An antibody approaching this site on the YdhG-like domain-containing protein from Agromyces faces mixed chemistry. Aromatic rings, which favor burial, share strands and loops with charged side chains, which need water or a polar partner.

The target sequence is: MNAKPTTVDEYLATFDGEAAERLAAVRATIREVLPYGEEKLRYDIPAISIRGRYWLHFAGWKQHIGLYPVPHTEGELEERIAPWRAAKDTVNLPYSKPLPLDLVRDIARLALELHGGDA

The starting antibody Fv is: VH: EVQLVESGGGLVQPGGSLRLSCAASGFTFGLYHMNWVRQAPGKGLEWVGEIKAEMFLETTHYAESVKGRFTISRDDSKNSLYLQMNSLKTEDTAVYYCARADSPIAEMYESSYYLDPWGQGTTVTVSS VL: DIVMTQTPLSLSVTPGQPASISCKSSQSLSAINGKYFLNWVLQKPGQSPQRLIYEASNRDSGVPDRFSGSGSGTDFTLKISRVEAEDVGVYYCMQDKKTYTFGQGTKLEIK

Predicted complex (target, then binder):
Amino acid sequence: MNAKPTTVDEYLATFDGEAAERLAAVRATIREVLPYGEEKLRYDIPAISIRGRYWLHFAGWKQHIGLYPVPHTEGELEERIAPWRAAKDTVNLPYSKPLPLDLVRDIARLALELHGGDA
Amino acid sequence: EVQLVESGGGLVQPGGSLRLSCAASGFTFGLYHMNWVRQAPGKGLEWVGEIKAEMFLETTHYAESVKGRFTISRDDSKNSLYLQMNSLKTEDTAVYYCARADSPIAEMYESSYYLDPWGQGTTVTVSS
Amino acid sequence: DIVMTQTPLSLSVTPGQPASISCKSSQSLSAINGKYFLNWVLQKPGQSPQRLIYEASNRDSGVPDRFSGSGSGTDFTLKISRVEAEDVGVYYCMQDKKTYTFGQGTKLEIK
């Protein structure tokens, strides 16, 4: 019986092929924006913190990678996010489309901008 | 099996307070946004408010008719949702339902189900 | 707030005949991804509400195929191709684009 992963590295190791490559790229891109954020599993999926108060989660699924939460915003960034929204507060990155790493980066920057101030 | 069970309803005078509870089971409660919806006698459904999942810092939103008087909270360690009702008015008389809403990470199965399931309801009567 | 308007408010149908319920919203319920923020909910007599249709046209698990949803933008329709006795209750449309609001409800009765 395989044990459930307990670290982000263990989680990613359960994937292969294109999903594994894309998950690694998404993780790396978020870590570029959040180089000092704590990284752990939350709700059994990878998450990276902003000042211990806010967590940006990402997960691999059968047909896509999900990002959670991606709060509604406005302006040009929301126009870029909207085609990728699966629900009001989520983004799906289907394996059937090119992986938009610049969008992932800007989503992580939005989270940092909104939640990165000292408490 | 997914279940939501409301409790705490009763008779209260105008101006009084009452606290409703909703006990959840059969799913990972902390992953889901939760809602209160009410139904006055012989009337239709009226949304009361929401509390978002922990990932969204449990932020709340309320219908204008209850804003400032009602407070929604949750305790994910107890799988419980709460509605604190203050300054009650006769027009708050209704059956109060809790309902599970969207989850950021439950989209594998039922992430497309909004306000599903609903509890059985608990009756609040505000009468002098 | 997004106002949801249902017609008719009451509907009396002979078993085996079709039924149709209209729902109009005060604002577009279209998402950029081509989906709709429109749901149909049924409350059977003495029961709590239960969802029938999500995203305007997708039947919830266990909902018979005689139920169908359609529409776009601000105009949506729920159809029951052949009404059965078990279909009695009050039908609500509900938007979930901005919080939640319900239509007034349509009471379906059997003649």

All structures here are computed, and each outcome reflects how a predicted interface scores, not a measurement. Heavy and light chain residues carry the prefixes H: and L:, while target residues have none. Numbering runs sequentially along each chain.

Step 1 combines H:E54G and H:M55L in CDR-H2, and predicted affinity decreases sharply. In the parent sequence, meaning the best design so far, H:Glu54 forms a salt bridge with Arg42 and a hydrogen bond to Tyr43, while H:Met55 lies against Tyr43, His57 and Tyr68. Glycine removes the carboxylate, and leucine replaces a flexible chain with a branched one. Either could matter, but the variant cannot be placed reliably on the target.

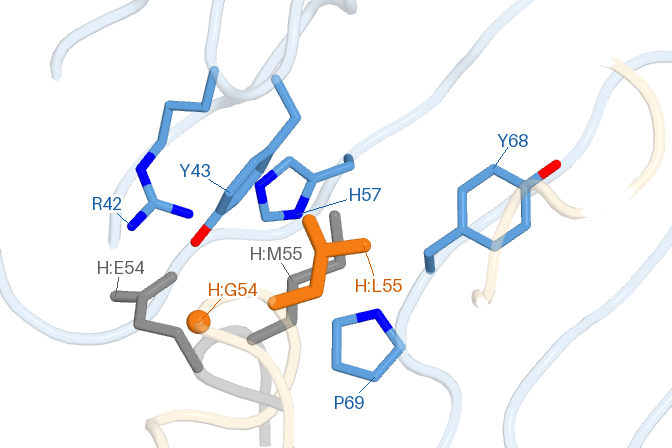
H:E54G and H:M55L are shown near Arg42, Tyr43, His57 and Tyr68, with old side chains gray, new ones orange and target residues blue. The close-ups each come from a single predicted structure, whose polar contacts are dashed; a bond that most other predictions lack is treated as absent in the text.

Step 2, H:L57Y with L:K97Y, leaves predicted binding about the same. H:Tyr57 keeps leucine's contact with Tyr54 and adds a hydrogen bond to the Trp55 backbone. Where L:Lys97 only grazes Lys88, L:Tyr97 rests against His72 and Arg85 and hydrogen-bonds with His72 and Glu78. The new bonds may merely repay the cost of displacing water. Neither mutation is kept.

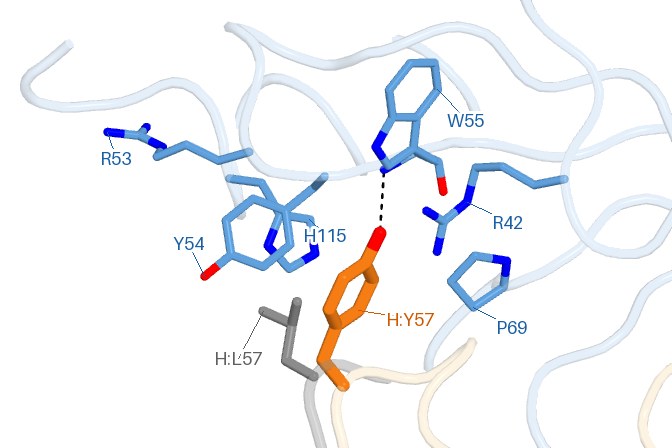
H:L57Y is shown with Tyr54, Trp55 and Pro69.

In step 3, H:P104M and H:I105F in CDR-H3 bring a large predicted loss. Both original residues lean on Tyr68. The bulkier pair may not fit beside that ring, though the variant's position is too uncertain to confirm this.

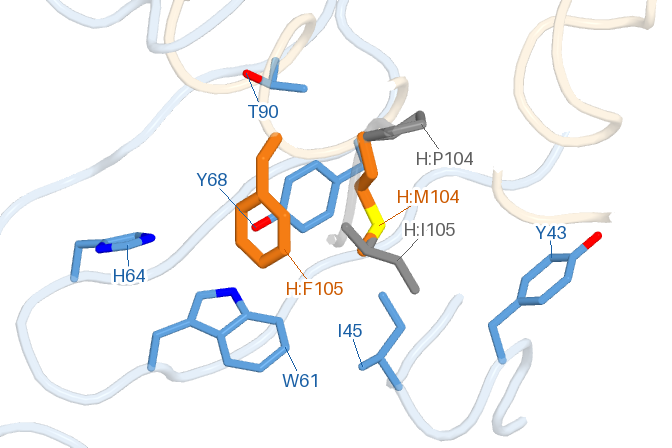
H:P104M and H:I105F are laid onto the parent pose near Ile45, Trp61 and Tyr68.

Step 4 pairs H:M55G with L:K98D and is predicted to diminish binding greatly. No dependable pose emerges. Since L:Lys98 has no stable target contact, the likelier cause is removing methionine from among Tyr43, His57 and Tyr68, although the charge reversal could contribute.

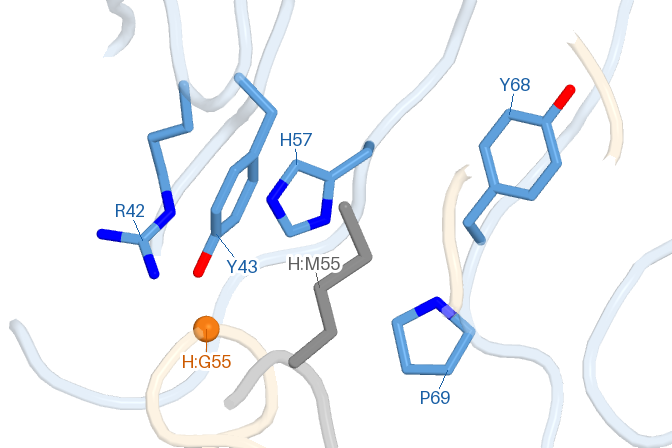
H:M55G is shown with Tyr43, His57 and Tyr68.

With H:G30L and H:E107Y, step 5 is inferior by the score. H:Gly30 only brushes Tyr43, as H:Glu107 does His64, and the variant has no reliable placement. These marginal contacts do not explain the loss.

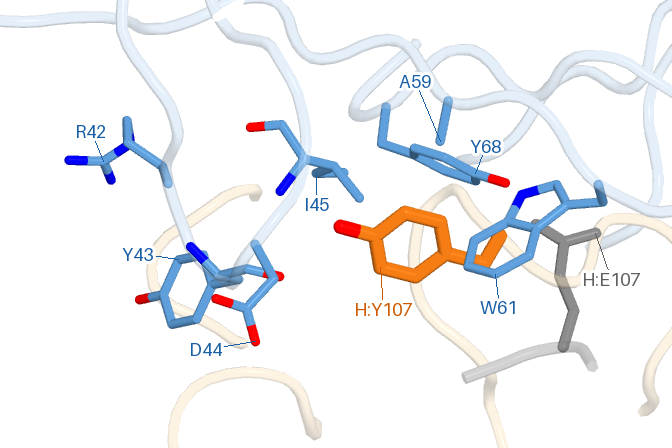
H:E107Y is laid onto the parent pose near Tyr43, Ile45 and Trp61.

Step 6 introduces H:E54F and L:K97R, and the variant is predicted to bind far more weakly. Its pose is uncertain, but phenylalanine cannot reproduce glutamate's bonds to Arg42 and Tyr43. That seems more consequential than a charge-preserving swap at the fringe of the interface.

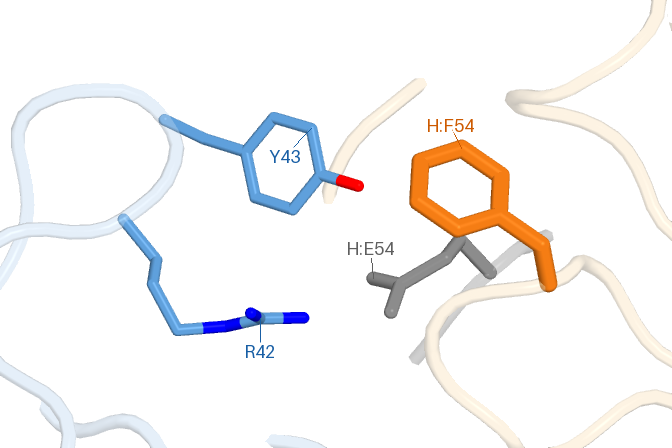
H:E54F is shown beside Arg42 and Tyr43.

Step 7 makes H:P104G alone, and predicted affinity increases. Proline's packing against Tyr68 gives way to a faint contact between glycine and Ala87, the pose shifts, and L:Asp96 loses its backbone hydrogen bond to Lys88. Lost contacts hardly explain a gain; perhaps glycine's backbone freedom lets the loop settle with less strain. This variant becomes the parent sequence.

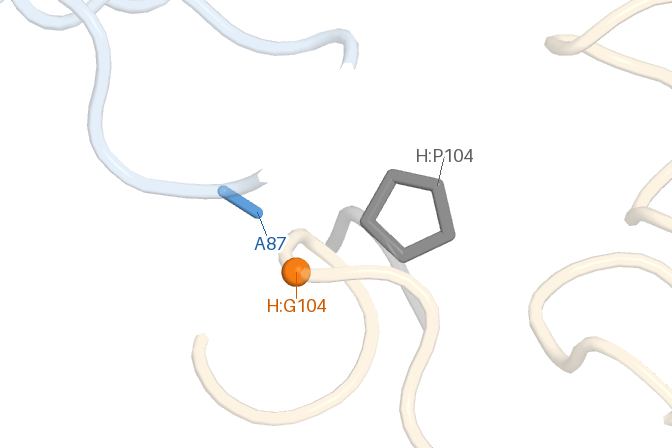
H:P104G is shown near Ala87, with the old binder laid onto the new pose.

Step 8, H:M108R with L:K97R, is essentially level by the score. H:Met108, which initially lay against Trp61, now only skims His64, and its replacement does little more with His64 and Asn92. L:Arg97 gives up a glancing contact with Lys88. Little seems at stake at either position in this pose, and the parent sequence stands.

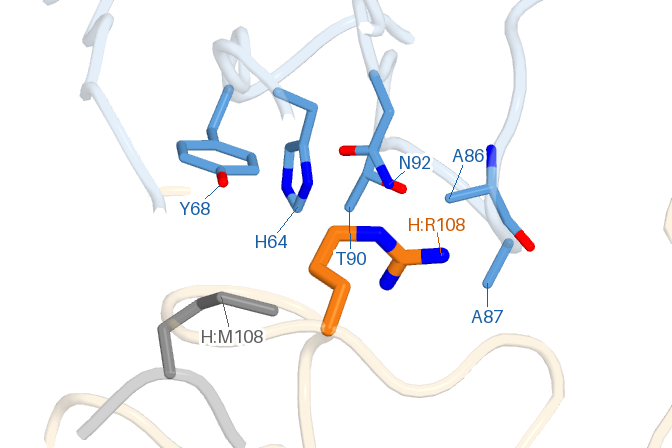
H:M108R is shown near His64 and Asn92, with the old binder laid onto the new pose.

For H:E54M and H:M55Y in step 9, the result is a steep predicted loss. Methionine offers no charge for Arg42, and a rigid tyrosine may fit poorly among the rings surrounding H:Met55. The variant has no trustworthy pose, and the two effects cannot be separated.

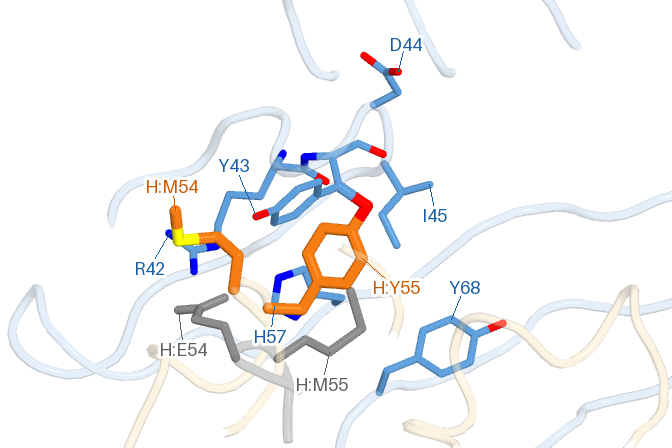
H:E54M and H:M55Y are shown with Arg42, Tyr43, His57 and Tyr68.

Step 10 tries H:F56Y and H:S103A, and predicted affinity decreases. H:Phe56 touches Tyr68, Pro69, Asp89 and Thr90, whereas tyrosine retains only Pro69 and Asp89. H:Ala103 keeps serine's light contact with Thr90 but not with Ala87. The added ring hydroxyl may be awkward to accommodate, though removing serine's hydroxyl could also matter.

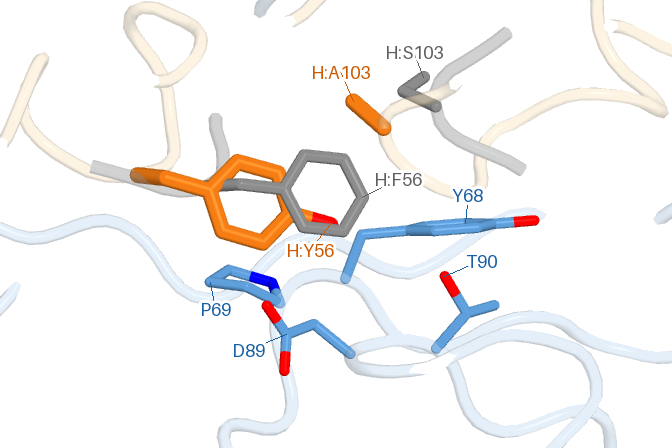
H:F56Y and H:S103A are shown with Tyr68, Pro69, Asp89 and Thr90.

In step 11, H:K52Y and H:M108P together are predicted to boost binding. H:Lys52's salt bridge to Asp89 is traded for tyrosine packing against Lys88 and Asp89, while H:Pro108 grazes Trp61 and Lys62 instead of His64. Elsewhere, L:Tyr100 meets Lys88, H:Ser103 gains a backbone hydrogen bond to Thr90, and H:Leu57 leaves Tyr54. A ring may suit this loop because it covers the hydrocarbon stem of Lys88 without bringing another positive charge close. Both mutations carry forward, with their separate contributions unknown.

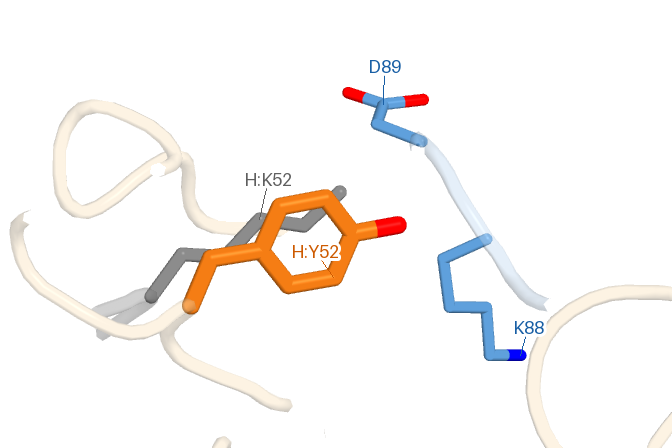
H:K52Y is shown beside Lys88 and Asp89.

Step 12 adds H:D102P and L:I32V and is superior by the score. Neither aspartate nor proline at H:102 steadily touches the target, and valine loses L:Ile32's current contacts with Pro83 and Trp84. The new contacts arise elsewhere: H:His33 meets Lys88, the H:Gly104 backbone hydrogen-bonds to Tyr68, and H:Ile105 exchanges Tyr68 for Ile45. Meanwhile H:Phe56 and H:Ser103 release Thr90. Proline may act indirectly by shaping CDR-H3, but it is not tested alone. Both mutations join the parent sequence.

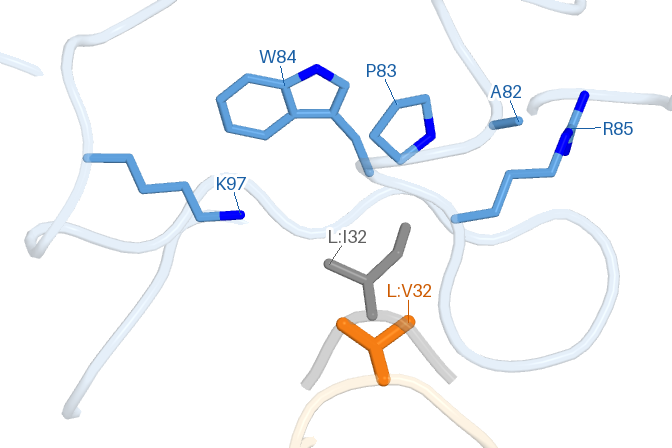
L:I32V is shown with Ala82, Pro83, Trp84 and Arg85.

Carrying H:M55L and H:P108R, the step 13 variant is predicted to bind much more weakly. Leucine still reaches Tyr43, His57 and Tyr68. H:Pro108, however, now sits against Trp61 and makes a backbone hydrogen bond to His64, and arginine keeps neither contact. The pose shifts, pulling H:Ile105 and H:Tyr109 off Trp61 and H:His33 off Lys88. Arginine is tolerated in step 8, so any cost here probably depends on the remodelled loop. Leucine, also present in step 1, may fit poorly despite touching the same partners.

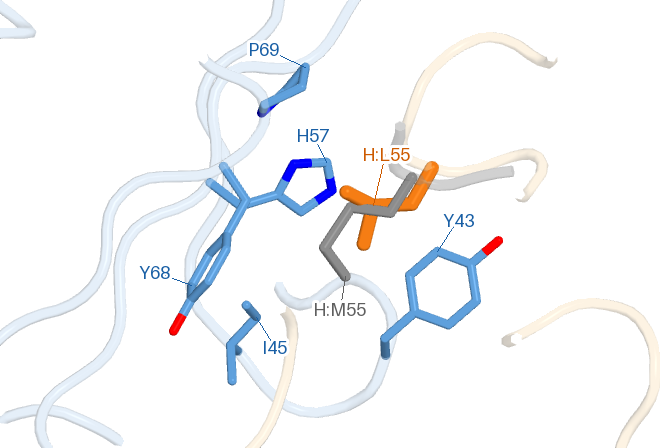
H:M55L is shown with Tyr43, His57 and Tyr68.

Step 14, the single mutation H:L57F, gives a predicted loss. Phenylalanine keeps leucine's contact with Pro69 and adds Tyr54, while L:Val32 reaches Pro83. Yet H:His33 parts from Lys88, and the hydrogen bonds from H:Gly104 to Tyr68 and from H:Tyr113 to the Ala86 backbone disappear. Since tyrosine is tolerated here in step 2, the trouble may be how a ring unsettles this particular arrangement.

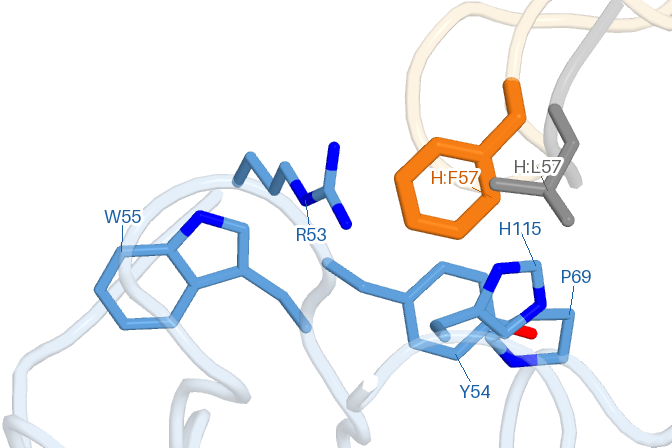
H:L57F is shown with Tyr54, Trp55 and Pro69.

Step 15 makes H:E110Q, with no appreciable change in predicted affinity. Neither glutamate nor glutamine has a lasting target contact, so this charge appears unimportant to the interface. The mutation is not retained.

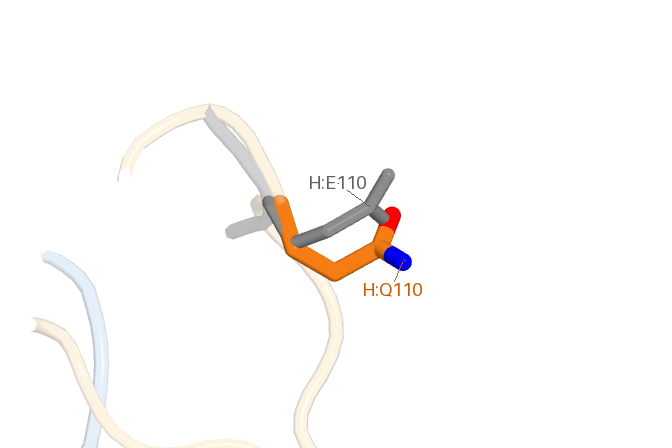
H:E110Q is shown with no target residue close enough to draw.

The best design is the one from step 12, carrying H:K52Y, H:D102P, H:P104G, H:M108P and L:I32V. Its interface is modelled with confidence, and it is predicted to bind far more tightly than the start.

Its sequence is: VH: EVQLVESGGGLVQPGGSLRLSCAASGFTFGLYHMNWVRQAPGKGLEWVGEIYAEMFLETTHYAESVKGRFTISRDDSKNSLYLQMNSLKTEDTAVYYCARAPSGIAEPYESSYYLDPWGQGTTVTVSS VL: DIVMTQTPLSLSVTPGQPASISCKSSQSLSAVNGKYFLNWVLQKPGQSPQRLIYEASNRDSGVPDRFSGSGSGTDFTLKISRVEAEDVGVYYCMQDKKTYTFGQGTKLEIK

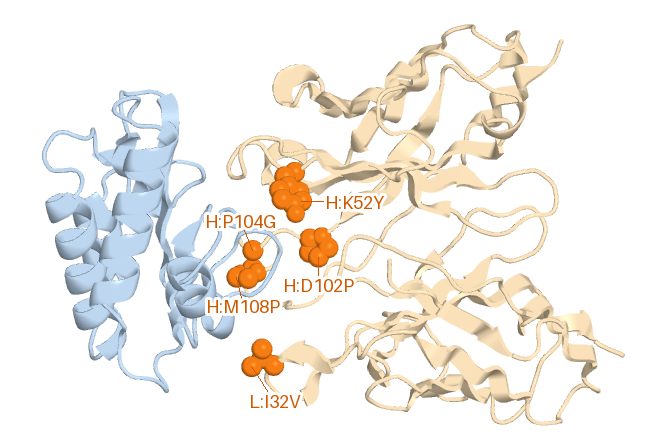
The final complex shows the target in pale blue and the binder in pale orange, with side chains that differ from the start as orange spheres.

For this target, the predictions favor a CDR-H2 with a carboxylate at H:54 for Arg42 and Tyr43, flexible methionine at H:55 among Tyr43, His57 and Tyr68, and phenylalanine at H:56 and leucine at H:57 against Pro69. Around Lys88, they favor the rings of H:His33, H:Tyr52, H:Tyr113 and L:Tyr100, with H:Glu50 supplying a salt bridge. In CDR-H3, they favor glycine at H:104, whose backbone bonds to Tyr68, and nonpolar surface from H:Ile105, H:Pro108 and H:Tyr109 over Trp61. Support for H:Tyr52 and the prolines at H:102 and H:108 comes only from paired mutations.

The same predictions argue against replacing H:Glu54 or H:Met55, enlarging H:104 and H:105 together, or adding peripheral contacts at the expense of those with Tyr68 and Lys88.